# Reviewing a nanobody against an actinomycete YCII-related domain

The site on this YCII-related domain-containing protein from Actinomycetes posed a mixed chemical problem. Acidic helical residues lay beside a patch of leucine, proline and glycine, with arginines nearby, so a binder had to cover nonpolar surface without stranding charges. The starting binder was a 119-residue nanobody (VHH). All structures and effects on binding described here were computed from modelled interfaces, and none was measured.

Target sequence: MELERYSFVLLRRGPRASEFADAELDRLQEAHLGHLDSMRAQGLMAVAGPFSEQPDDTWRGFCLYTVALDEARRLAESDPPVQAGRMAVEVFNWWTKKGAISFES

Starting nanobody: QVQLQESGGGLVQAGGSLRLSCAASGTDISVRGMGWYRQAPGKQREWVAGILSSGSTYYADFVKGRFTISRDNAKNTVFLQMNSLKPEDTAVYYCNRYAWYDSPSDLPWGKGTQVTVSS

Numbering runs sequentially along each chain and follows no antibody scheme. At the outset, the nanobody's CDR1 and CDR2 loops faced the acidic helix, while CDR3 reached into the nonpolar patch. Each round was compared with the working design, the best one up to that point.

## Round 1: Y58L

The binder's Y58, in CDR2, rested against target L33. Replacing it with leucine was predicted to be damaging, and the variant could not be placed reliably. Leucine kept the nonpolar character but may have lacked the ring's reach.

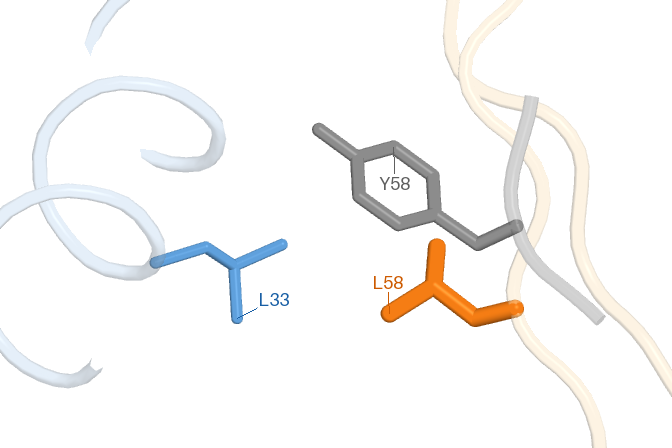
Y58L near target L33, with the old side chain in gray, the new one in orange and target residues in blue. Throughout, dashed lines are the polar contacts of just the one model drawn; the description keeps to bonds found in a majority of the models.

## Round 2: A99G+W100V+Y101W

In CDR3, A99 grazed target Q29, while W100 hydrogen-bonded to Q29 through its backbone and covered target Q29, L33, L36, G49 and P50. The binder's Y101 nestled among target L11, H32, L36, G49, P50, G61 and M87, and hydrogen-bonded to the G49 backbone.

Together the substitutions were predicted to be damaging, with no dependable binding geometry. Losing the tyrosine hydroxyl was a plausible cause, but was not tested alone.

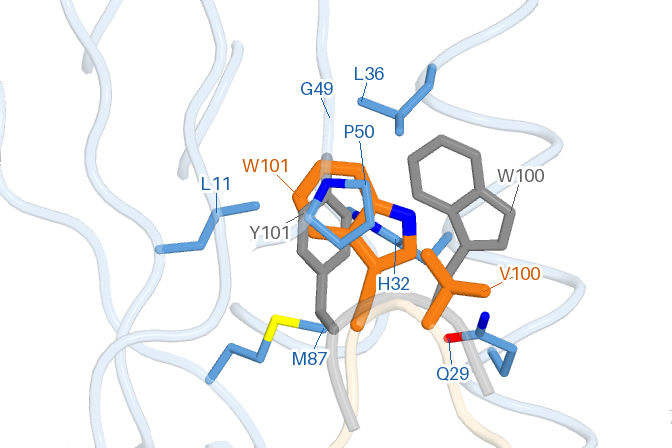
W100V and Y101W with target L11, Q29, H32, L36, G49, P50 and M87.

## Round 3: A99F

Here A99, with its light touch on target Q29, was changed alone. Phenylalanine was predicted to be tolerated, scoring about level, and the alanine stayed. The ring also only brushed Q29, suggesting that the extra bulk found nothing to fill.

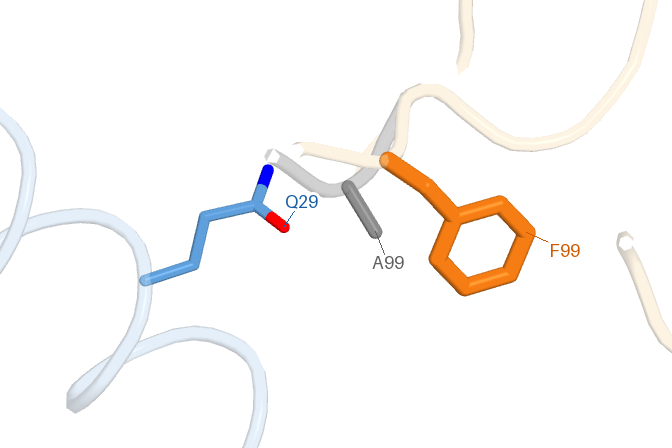
A99F beside target Q29.

## Round 4: V31L

V31 in CDR1 leaned on target D22. The model rated leucine as tolerated, without a gain, so valine was retained. Leucine only skimmed target D22 and D26, acids that presumably offered little to a longer hydrocarbon.

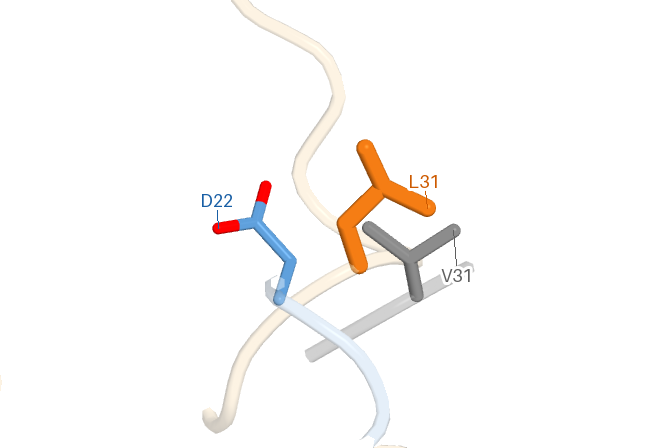
V31L beside target D22.

## Round 5: L52H

The binder's L52, in CDR2, lay against target E30. Histidine there was predicted to be damaging and left the placement uncertain. Although histidine can hydrogen-bond to glutamate, its rigid polar ring may have fitted less well than leucine.

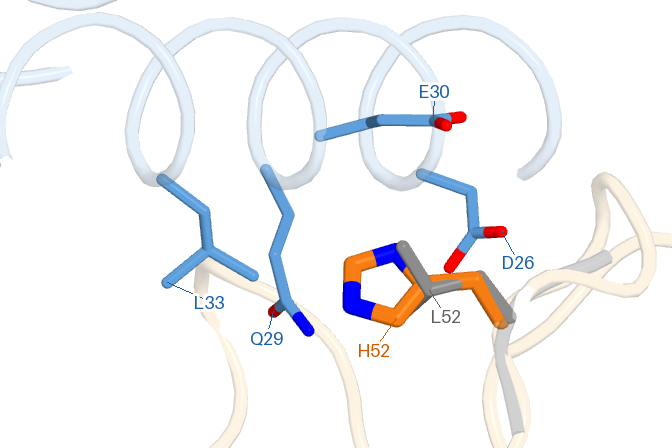
L52H, overlaid on the earlier pose, with target D26, Q29, E30 and L33.

## Round 6: L52H+S53K+Y98H

Besides L52 on target E30, this round changed the binder's S53, which held target D26 through backbone and side-chain hydrogen bonds, and Y98, whose backbone bonded to target Q29. The prediction was again damaging, and no trustworthy complex emerged. L52H had already been unfavorable alone, and the other substitutions did not rescue it, even with a lysine introduced near the acids.

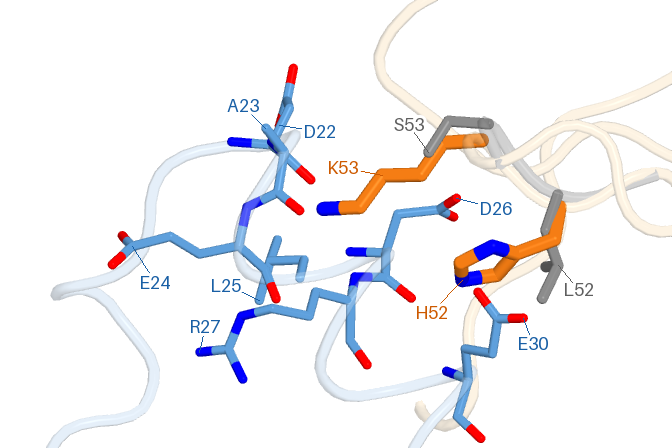
L52H and S53K, overlaid on the earlier pose, with target residues including D22, D26 and E30.

## Round 7: W100D

The binder's W100 spanned target Q29, L33, L36, G49 and P50. Aspartate was predicted to be damaging, yielding no credible arrangement. It probably gave up nonpolar coverage while placing a charge where shedding water was costly.

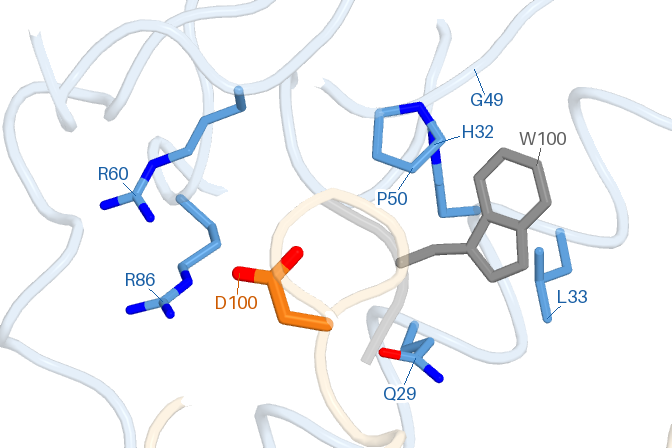
W100D, overlaid on the earlier pose, with target Q29, H32, L33, G49, P50, R60 and R86.

## Round 8: W100F

The same tryptophan, spread across the nonpolar patch, was exchanged for a smaller aromatic. This was predicted to be advantageous, and the variant became the working design.

F100 kept the backbone bond to target Q29 but packed only against L33. The binder's Y101 also gained L33 and its S54 packed against target E30, while Y58 lost its packing and Y98 its backbone bond. The smaller ring may have let CDR3 settle more comfortably.

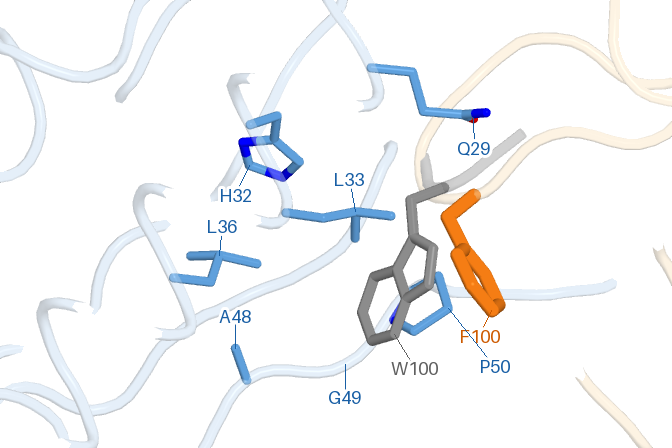
W100F with target Q29, H32, L33, L36, A48, G49 and P50.

## Round 9: L52E+S56G+Y58Q

These CDR2 residues now made only glancing contacts: L52 with target D26, Q29, E30 and L33, S56 with E30, and Y58 with L33. Their joint replacement was predicted to be severely damaging, and the model found no convincing pose. Repulsion between the new glutamate and the acidic helix was a likely contributor, though it was not isolated.

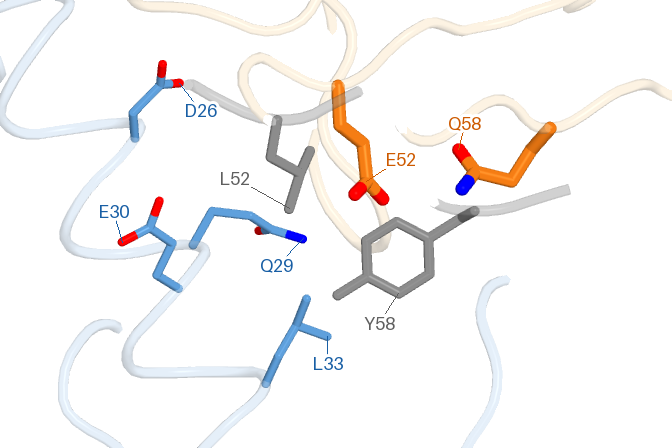
L52E and Y58Q with target D26, Q29, E30 and L33.

## Round 10: G33L+S54N+R97K

The binder's G33, in CDR1, made a backbone bond to target D26. Its S54 hydrogen-bonded to target E30, and R97 in CDR3 just reached target D22. In the prediction, the trio was strongly damaging and left the binding mode unresolved. Leucine might have crowded the space that glycine left open, but any of the substitutions could have been responsible.

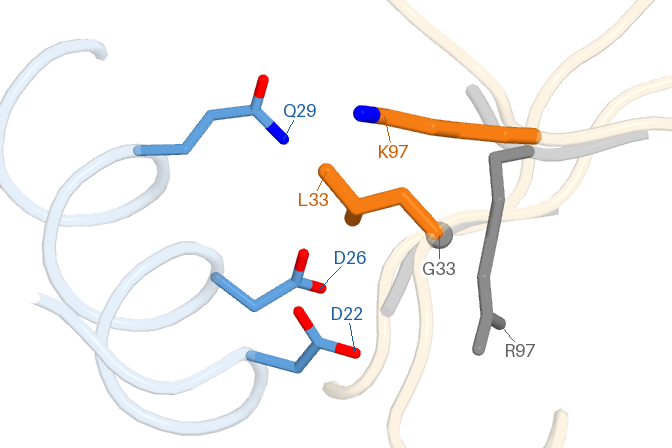
G33L and R97K, overlaid on the earlier pose, with target D22, D26 and Q29.

## Round 11: R32T

R32 in CDR1 lay along target D22, L25 and D26, forming a salt bridge with D26. Threonine was predicted to be highly damaging, with no reliable docking. Short and neutral, it presumably supplied neither the reach nor the charge that suited this acidic surface.

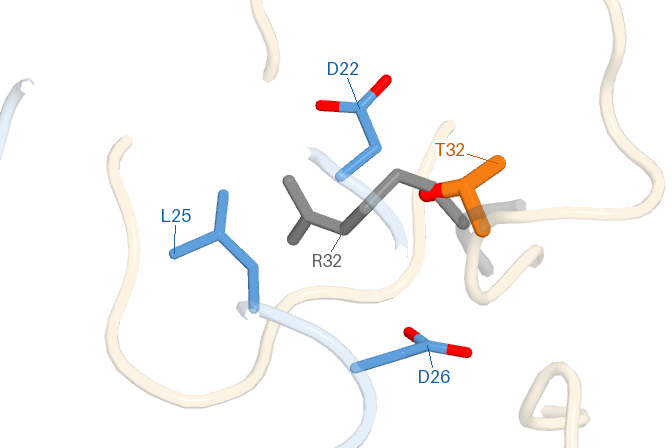
R32T with target D22, L25 and D26.

## Round 12: V31G

This round removed the binder side chain that leaned on target D22. A severely damaging effect was predicted, and the pose became uncertain. Since leucine had been tolerated with little contact, glycine may have hurt mainly by loosening CDR1.

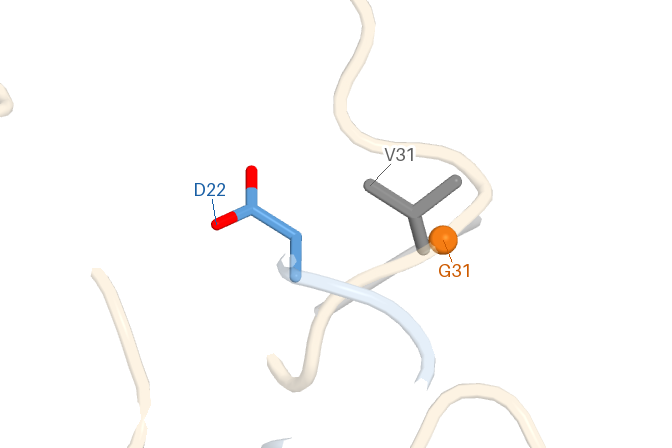
V31G beside target D22.

## Round 13: F100L

The binder's F100 touched target L33 and bonded to Q29 through its backbone. Leucine was predicted to be strongly advantageous and was carried into the working design.

L100 preserved both interactions. Elsewhere, the binder's R32 lost its packing and salt bridge with target D26, and G33 lost its backbone bond, so the contacts did not explain the gain. A compact aliphatic side chain may simply have fitted more easily than a ring.

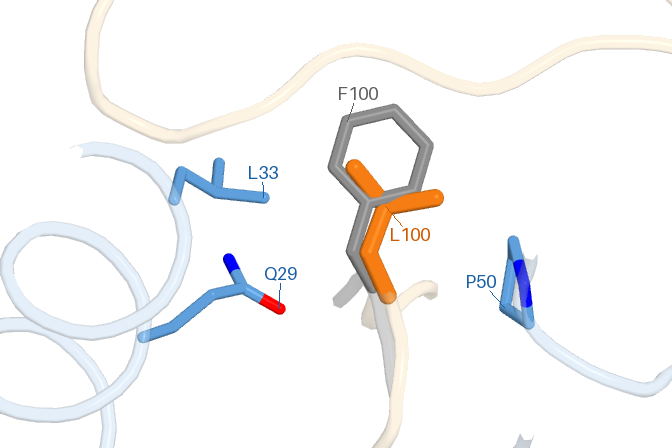
F100L with target Q29, L33 and P50.

## Round 14: R32Y

The binder's R32 now rested on target D22 and L25 without a salt bridge. Changing it to tyrosine was predicted to be very damaging. The nanobody shifted, with Y32 hydrogen-bonding to target D26 and packing against D26 and Q29. Taken with R32T, this suggested that positive charge mattered here even without a direct ion pair.

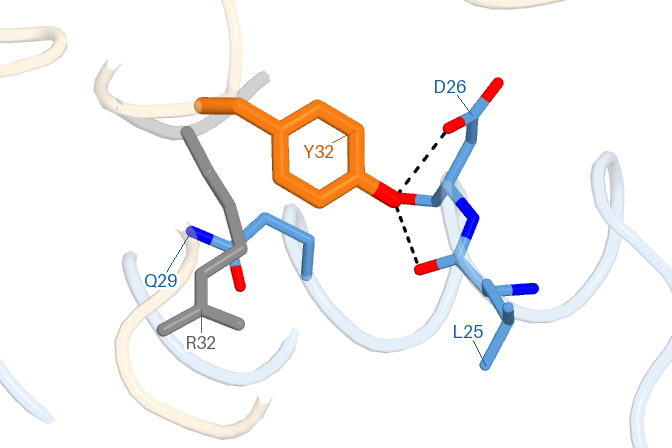
R32Y with target L25, D26 and Q29, the old binder overlaid on the new pose.

## Round 15: L100Y

The binder's L100 sat against target L33 with its backbone bonded to Q29. Tyrosine was predicted to be damaging by a wide margin.

Y100 packed against target Q29 but lost the backbone bond, and both it and Y101 lost L33. New CDR2 contacts with target D26 and E30 did not compensate. The bulky, polar-tipped ring probably unseated the loop, consistent with leucine outperforming the other aromatics.

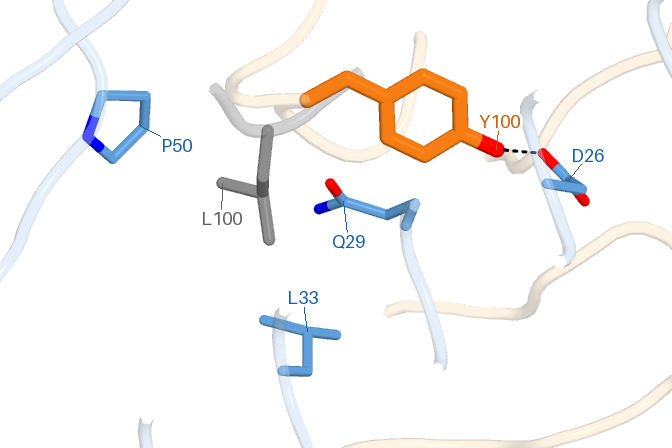
L100Y with target D26, Q29, L33 and P50.

## Round 16: S54T+Y58V+L107R

In CDR2, S54 grazed target E30 and Y58 grazed target L33, while L107 in CDR3 had no persistent contact. The combination was predicted to be advantageous and became the working design.

The nanobody shifted, leaving T54 and V58 without steady contacts and R107 in a salt bridge with target D22. The binder's R32 regained its bridge to D26 but left L25, and framework W47 met target S52. The binder's S53 lost its side-chain bond to D26, and L100 left L33. Better charge pairing plausibly helped, but no substitution could be credited alone.

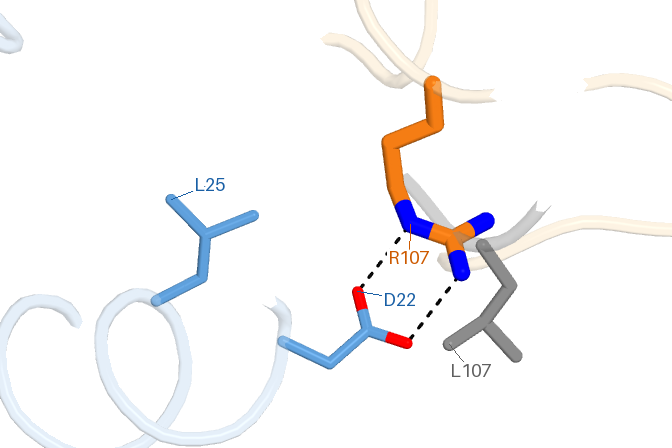
L107R with target D22 and L25, the old binder overlaid on the new pose.

## The resulting design

The best design carried S54T+Y58V+W100L+L107R. It was predicted to be far better than the start, with a confidently modelled interface.

Final nanobody: QVQLQESGGGLVQAGGSLRLSCAASGTDISVRGMGWYRQAPGKQREWVAGILSTGSTVYADFVKGRFTISRDNAKNTVFLQMNSLKPEDTAVYYCNRYALYDSPSDRPWGKGTQVTVSS

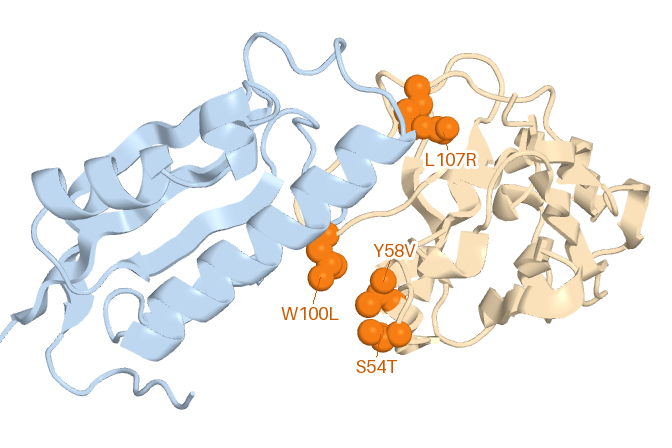
The final complex, with the target in pale blue, the binder in pale orange and side chains differing from the start as orange spheres.

## What the predictions favored

The predictions favored a nonpolar CDR3 center surrounded by complementary charges. The binder's Y101 finished among target L11, H32, L33, L36, G49, P50 and G61, still bonded to the G49 backbone, although it was never varied alone. Position 100 did best as leucine, which finally packed against target P50 and kept its backbone bond to Q29.

Along the acidic helix, the favored design used arginines: R32 and R97 paired with target D26, and R107 with D22. On the basic side, the binder's D102 paired with target R60 and R86, and D106 with R13. Its S103 and S105 hydrogen-bonded to target D57, while framework W47, A60 and D61 met target S52 and E53. Of these binder residues, only R32 was tested individually.

The predictions argued against charge or large rings at binder position 100, neutral replacements for R32, glycine at 31 and histidine at 52. Extra bulk at 31 or 99 brought no predicted benefit.